Engineer: The target is a thioredoxin-like [2Fe-2S] ferredoxin from Erysipelotrichaceae, or possibly one domain of it: MITIEICIGSACYVKGSNQAVTILQTLLKDKQWEDKVEIKGSFCMQSCQGGHGLGIKINGRQMLGVGLHNIQEVVEEEVLALLS

The starting design is a 94-residue minibinder: SDENRESIRNTVKLIVMMIEDEIDEEDEEKIRRFAEHLYEVIEILKEFVDEDDEEAIRIIEQILEVLKRDDEDPREKLKKALKLLKRLLEVLKN

Structure prediction before any mutation:
């Protein structure tokens, strides 16, 4: 089981984490990954002050530079690599 | 709008899962911090709910009232909030 952890704390909400949740859930449906991939929420990832985008980890690995513009591509690419 | 309700519903589903995972946490300080974070997120979530969604707003306000109590066991606050969030999911299905 691959775990995607997305920060939905108040600071990440301003950056669009609510829309990101919908994007990720739609991606899992479109790829039929619901039995292989789970999405979990987190209130605190304490990652960056540097404005590096949304807090997201895939199987514990923190992904950097993720925002609404690229989250689908970043996650799809990483999950495909893990499934291979 | 229907897209807005679905976005809110998807976030609430994650929150329900997070509470279900946290409810058995033995560290009281972690539970208290979790409840504080939850309050902040629910406050923001209320801002995204359509203002004519009166029942959803009423339930969210009940959740906020439960979570802001400072004289109650944080675990009991989370149990109450969980029940209200599940009702919110049903209201948002329409």
């Amino acid at each position: 089981m691959i775990t995607i952890e997305i920060c939905i704390g108040s600071a990440c909400y301003v950056k669009g984490s609510n829309q990101a949740v919908t994007i990720l859930q739609t991606l899992l449906k479109d790829k039929q990954w619901e039995d292989k991939v789970e999405i979990k929420g987190s209130f605190c990832m304490q990652s960056c002050q540097g404005g590096h985008g949304l807090g997201i980890k895939i199987n514990g690995r923190q992904m950097l530079g993720v925002g609404l513009h690229n989250i689908q591509e970043v996650v799809e690419e990483e999950v495909l690599a893990l499934l291979s | 709008s229907d897209e807005n309700r679905e976005s809110i519903r998807n976030t609430v589903k994650l929150i329900v899962m997070m509470i279900e995972d946290e409810i058995d946490e033995e560290d009281e300080e972690k539970i208290r911090r979790f409840a504080e974070h939850l309050y902040e997120v629910i406050e923001i979530l209320k801002e995204f709910v359509d203002e004519d969604d009166e029942e959803a707003i009423r339930i969210i306000e009940q959740i906020l009232e439960v979570l802001k109590r400072d004289d109650e066991d944080p675990r009991e606050k989370l149990k109450k909030a969980l029940k209200l969030l599940k009702r919110l999911l049903e209201v948002l299905k329409n």

Where do they meet?

Analyst: The structures and binding effects here, however plausible, are all computed rather than measured. The binder's first helix lays L14 against target V21 and I39, and M18 against I8, G41, S42 and F43, while its N10 hydrogen-bonds to target T22 and Q25. Its second helix surrounds the target's loop residue F43 and reaches S10, Y13 and N18.

Engineer: Does predicted binding get better or worse with H to E at position 37, in the second helix?

Analyst: Most likely neither. Glutamate lies against target F43 as histidine does, and adds hydrogen bonds to target S10 without evident benefit. The starting design stays.

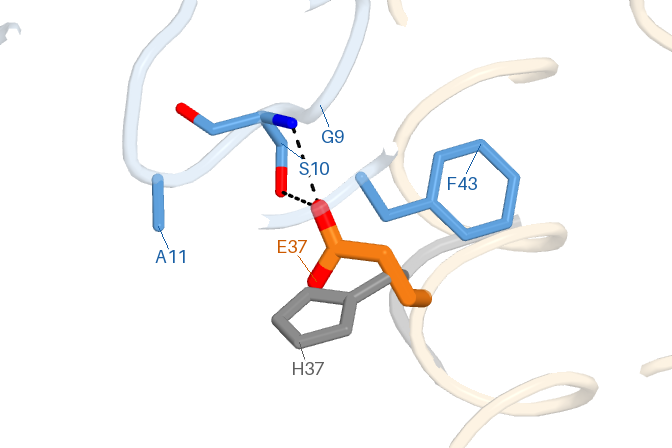
H to E at position 37 near target G9, S10, A11 and F43, with the old side chain gray, the new orange and target residues blue, as in all close-ups. Each close-up shows one of several predicted models, with close polar atoms joined by dashes; the text goes by what most predictions agree on, which may be fewer bonds.

Engineer: Is it favourable to combine D to N at position 21, F to Y at 34 and E to Q at 40?

Analyst: No, it is predicted to be unfavourable, and no reliable pose emerges. Binder D21 and E40 only graze the target, whereas F34 rests on target F43. An added hydroxyl might disturb that packing, but the mutations can't be separated.

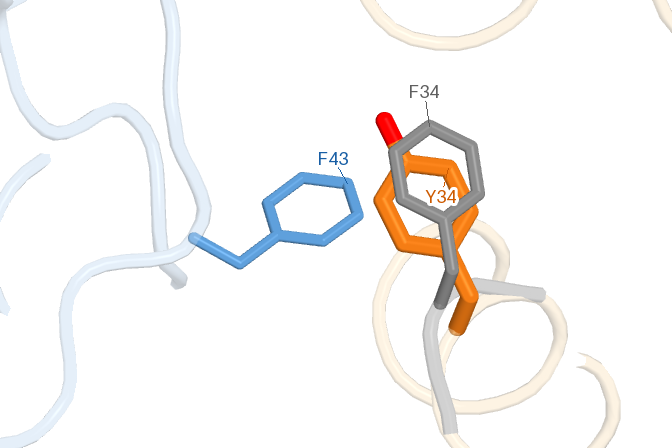
F to Y at position 34, beside target F43.

Engineer: Do V to L at position 41, I to T at 44 and L to I at 45 improve the binder?

Analyst: Yes, in the predictions, and this becomes the best design so far. Along the second helix, L41 keeps target F43 and trades G9 for I8 and Y13. T44 keeps Y13 but leaves S10, and I45 settles against Y13, which leucine only brushes. Binder S7 also gains a hydrogen bond to target N18. Fuller hydrophobic packing may explain the gain, though credit is shared.

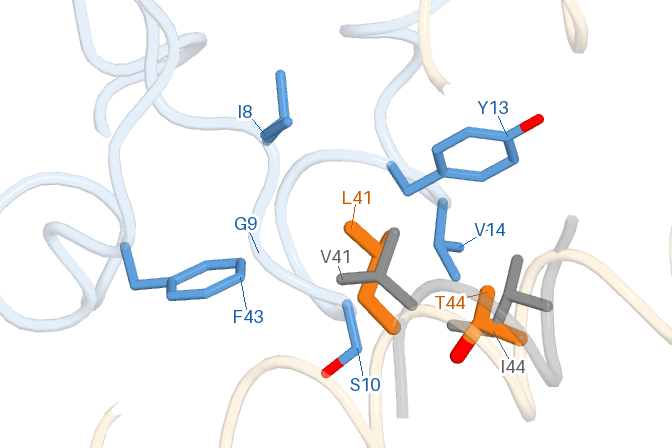
V to L at position 41 and I to T at 44, with target I8, Y13 and F43.

Engineer: Better or worse with T to L at position 11, in the first helix?

Analyst: Worse, by prediction, so threonine stays. Leucine keeps the contact with target Y13 and adds I8, so the contacts don't explain the loss.

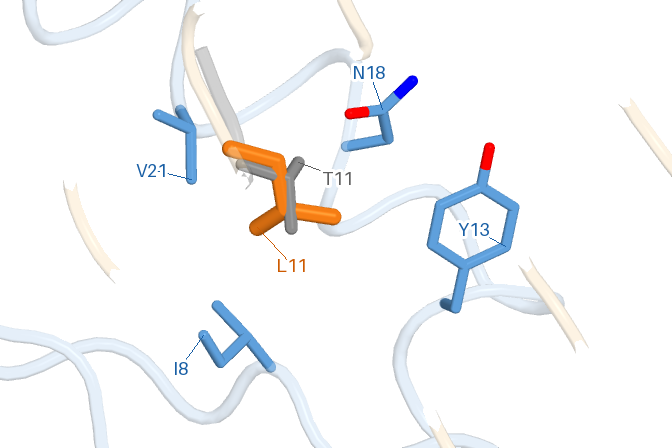
T to L at position 11, with target I8, Y13, N18 and V21.

Engineer: Is H to E at position 37 favourable on the best design so far?

Analyst: It is predicted to be neutral and isn't kept. Either side chain leans on target F43, presumably through its carbon portion.

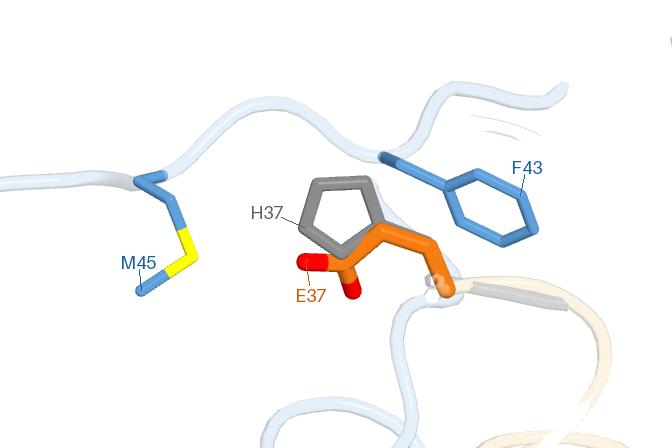
H to E at position 37, with target F43 and M45.

Engineer: Does a candidate with L to N at position 14, M to Y at 18 and L to I at 41 bind better?

Analyst: No, it is predicted to be far worse, with no dependable pose. All three original residues touch target I8, and binder L14 also covers V21 and I39. A polar amide, a bulky ring or altered branching could each spoil that hydrophobic fit.

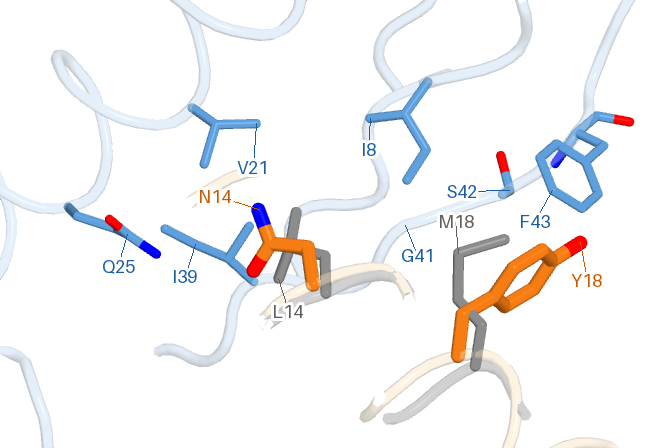
M to Y at position 18 and L to N at 14, laid onto the earlier design's pose, with target I8, V21, I39 and F43.

Engineer: Better or worse with M to W at position 18 alone?

Analyst: Far worse, most likely, and the binder can't be placed with confidence. Flexible methionine fits against target I8, G41, S42 and F43, where a rigid indole probably lacks room.

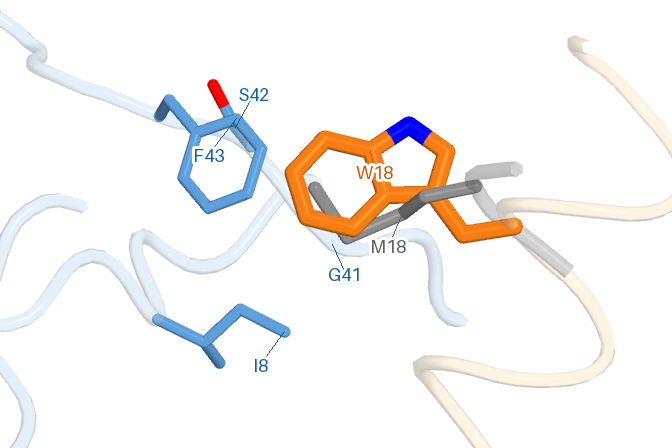
M to W at position 18, with target I8, G41, S42 and F43.

Engineer: Is E to S at position 40 favourable?

Analyst: Neither favourable nor harmful, as modelled. Both side chains only skim target S10 from the second helix, and glutamate stays.

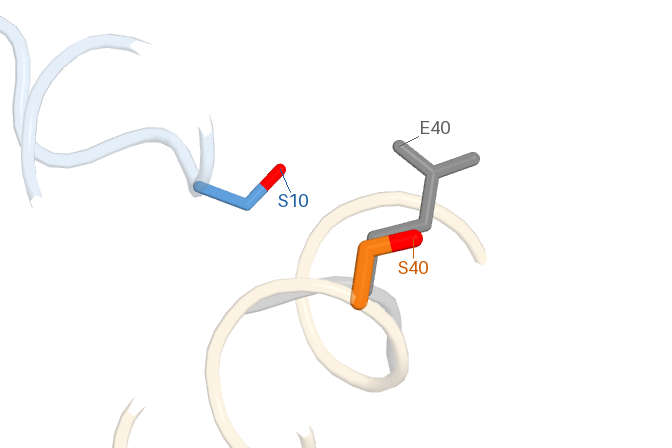
E to S at position 40, beside target S10.

Engineer: Does T to P at position 44 make a better binder?

Analyst: No, a far worse one by prediction. The residue moves from target Y13 to A11 and V14, while binder T11, L14 and L38 lose target Y13, I8 and F43 respectively. Proline lacks the backbone NH a helix needs, so it may distort the second helix and shift the interface.

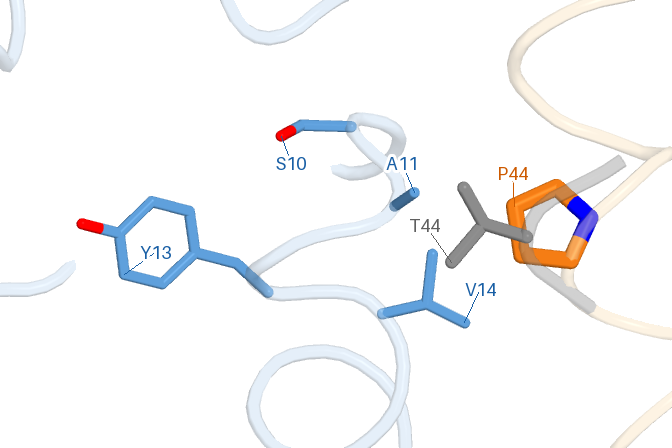
T to P at position 44, with target S10, A11, Y13 and V14.

Engineer: Better or worse with I to N at position 8, in the first helix?

Analyst: Better, most likely, and it becomes the best design so far. Isoleucine hardly reaches target Y13, whereas asparagine hydrogen-bonds to Y13 and N18, suggesting that this spot suits an amide. Binder S7 now rests on target N18 and moves its hydrogen bond to T22, and binder T11 leaves Y13.

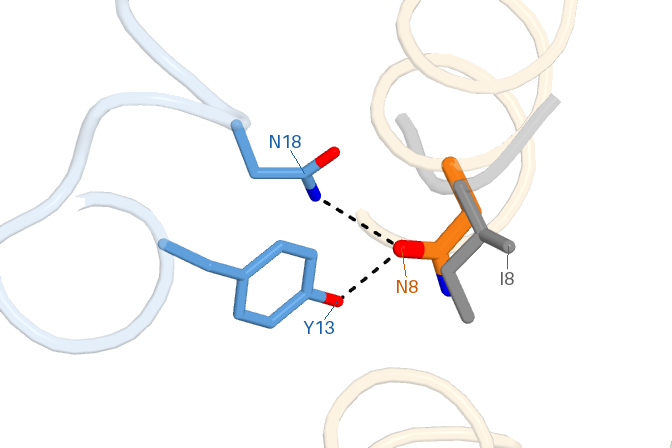
I to N at position 8, with target Y13 and N18.

Engineer: Is it favourable to combine M to R at position 18, F to Y at 34 and I to R at 45?

Analyst: No, it is predicted to be strongly unfavourable, with no trustworthy pose. Binder M18 and F34 sit against target F43, and I45 against Y13. Burying charges there is probably costly, though no single mutation can be blamed.

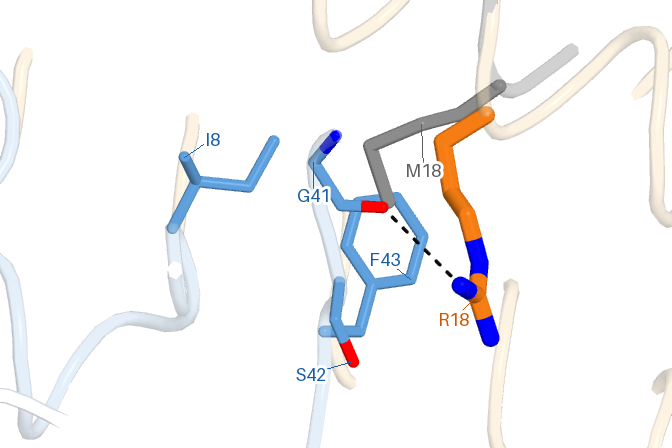
M to R at position 18, with target I8, G41, S42 and F43.

Engineer: Do N to H at position 10, M to L at 18 and L to P at 41 improve the binder?

Analyst: No, the prediction is far worse and the pose uncertain. At stake are binder N10's hydrogen bonds to target T22 and Q25, and the packing of M18 and L41 on target I8 and F43. Proline within a helix is a natural suspect, but it isn't isolated.

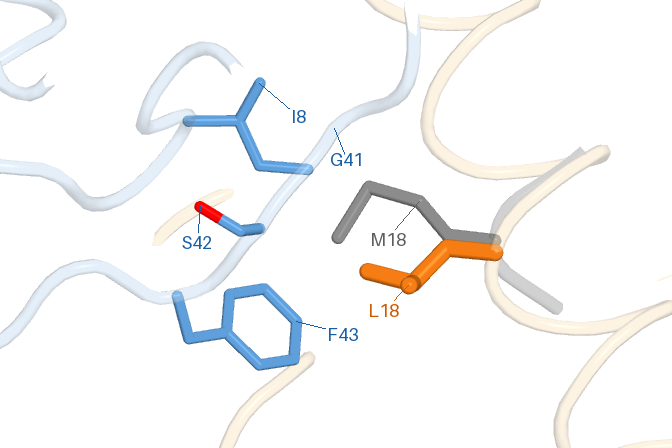
M to L at position 18, with target I8, G41, S42 and F43.

Engineer: Better or worse with S to N at position 7, H to E at 37 and Y to L at 39?

Analyst: Better, by prediction, and all three join the best design so far. In the first helix, N7 keeps serine's contacts with target N18 and T22 and reaches Q19, though binder T11 loses a hydrogen bond to N18. E37 still touches target F43, and position 39 has no lasting target contact either way. The longer reach of N7 may help, but that is unproven.

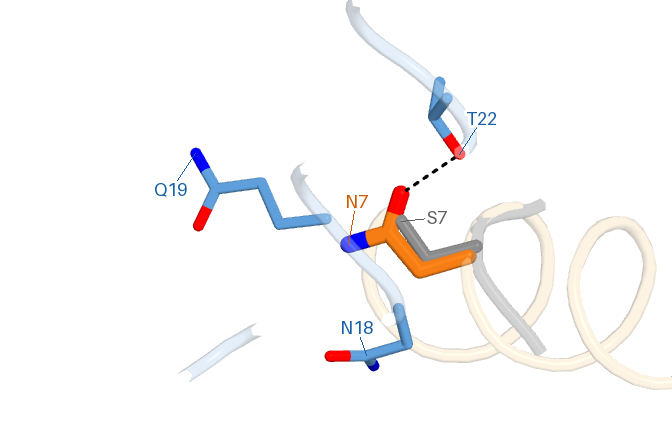
S to N at position 7, with target N18, Q19 and T22.

Engineer: Is it favourable to combine L to P at position 14, E to A at 37 and E to S at 40?

Analyst: No, the predicted loss is large. P14 keeps target I39, touches K40 and forms a backbone hydrogen bond with G41, but abandons I8 and V21. A37 stays on target F43, which binder L38 loses. S40 hydrogen-bonds to target S10, and binder T11, I15 and M17 pick up contacts. These apparently can't offset a shortened hydrophobic anchor and a possibly strained helix.

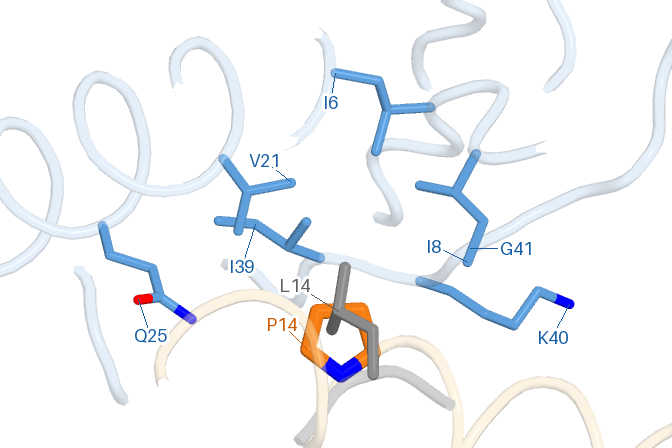
L to P at position 14, with target I8, V21, I39, K40 and G41.

Engineer: Does E to Q at position 3 make a better binder?

Analyst: No, it is predicted to be no different and isn't kept. At the start of the first helix, glutamate has no steady target contact, and glutamine merely brushes target T22.

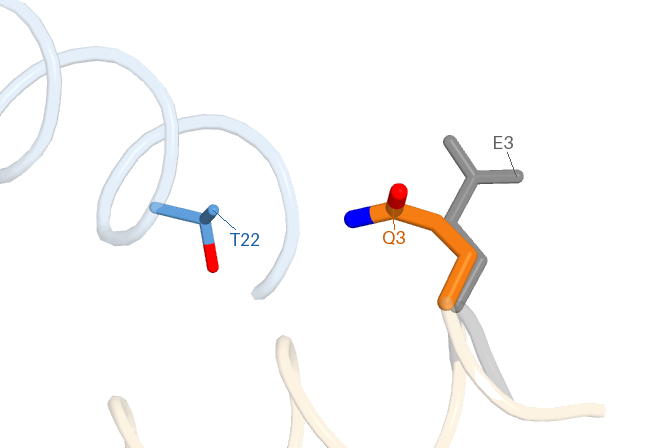
E to Q at position 3, near target T22.

Engineer: Better or worse with T to L at position 11 on the present design?

Analyst: Better, most likely, making it the best design so far. Threonine now only grazes target I8, N18 and V21, while leucine sits firmly against I8, Y13 and N18. Binder N4 gains a hydrogen bond to target N18, N10 loses its bond to Q25, and L14 trades I8 for K40. The same mutation is unfavourable in the earlier design, so intervening changes, perhaps the nearby asparagines, seem to alter the fit.

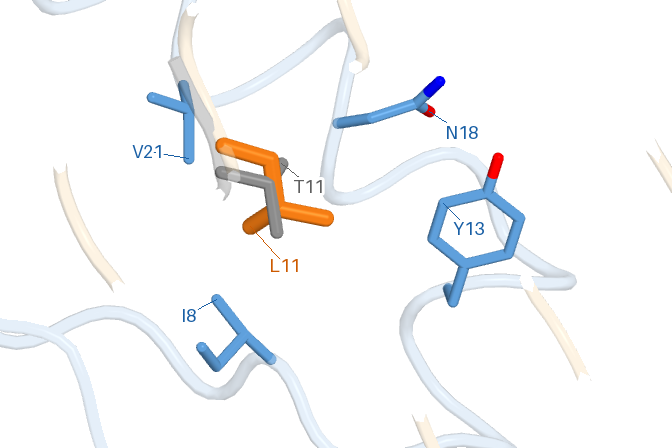
T to L at position 11, with target I8, Y13, N18 and V21.

Engineer: Is it favourable to combine E to K at position 6, N to D at 10 and D to E at 21?

Analyst: It is predicted to be neutral, so none is kept. D10 preserves asparagine's hydrogen bond to target T22 and contact with Q25, adding some packing on T22. Elsewhere on the first helix, K6 only skims target T22 and T26, and E21 skims K40.

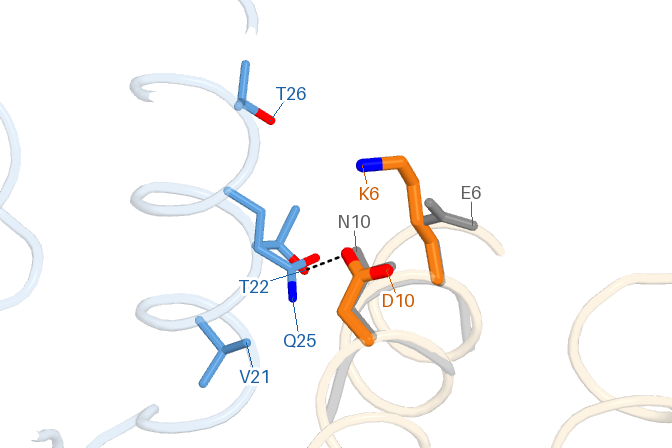
N to D at position 10 and E to K at 6, with target T22, Q25 and T26.

Engineer: Does L to F at position 14 make a better binder?

Analyst: No, a far worse one as modelled. Phenylalanine keeps target V21 and I39 but loses K40 and G41. Shape seems to matter here as well as hydrophobicity.

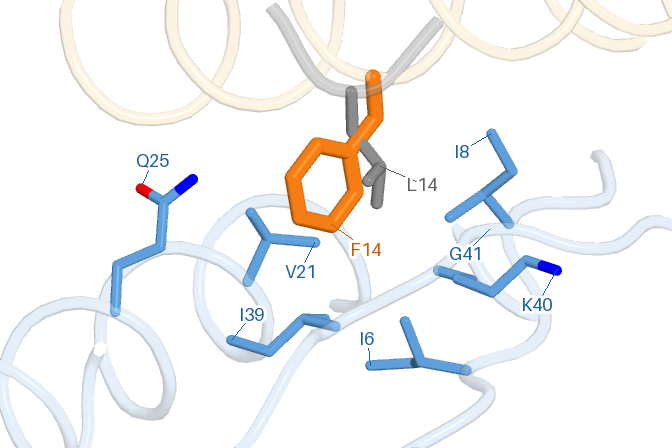
L to F at position 14, with target V21, I39, K40 and G41.

Engineer: Better or worse with E to K at position 6 alone?

Analyst: Most likely neither, so glutamate stays. Both barely reach target T22, which probably makes the charge unimportant.

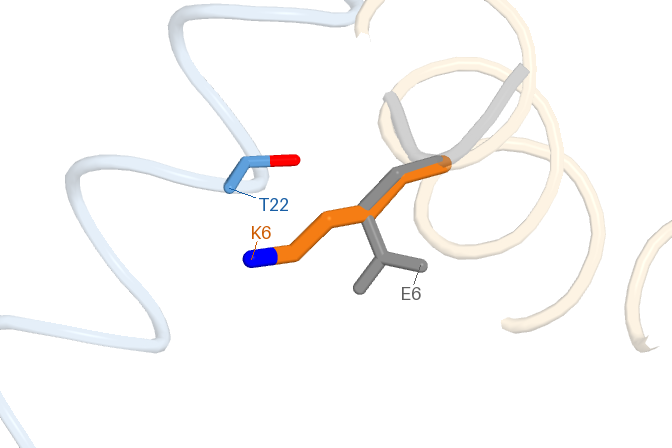
E to K at position 6, near target T22.

Engineer: Which design is best overall?

Analyst: The candidate that adds L11 to N7, N8, E37, L39, L41, T44 and I45: SDENRENNRNLVKLIVMMIEDEIDEEDEEKIRRFAEELLELIETIKEFVDEDDEEAIRIIEQILEVLKRDDEDPREKLKKALKLLKRLLEVLKN

It is predicted to bind far better than the starting design, with a confidently modelled interface.

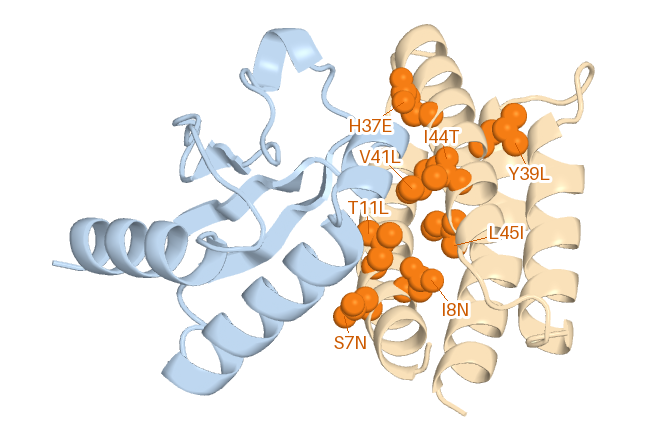
The final complex, with the target pale blue, the binder pale orange and side chains that differ from the start as orange spheres.

Engineer: What does this target want from a binder?

Analyst: The predictions favour a closely fitted hydrophobic centre: binder L14 against target V21 and I39, M18 against I8 and F43, and L41 bridging I8, Y13 and F43. Binder F34 and L38 flank target F43, while T44, I45 and F48 meet Y13. Leucine suits position 11 only in the later setting.

At the polar edge, they favour asparagines at binder positions 7 and 8, hydrogen-bonding to target T22, Y13 and N18, and an asparagine or aspartate at 10 for T22. Positions 3, 6, 37 and 40 tolerate the polar swaps tried. They disfavour bulky rings at 14 and 18, proline in the contacting helices and, less certainly, polar or charged side chains in the hydrophobic centre.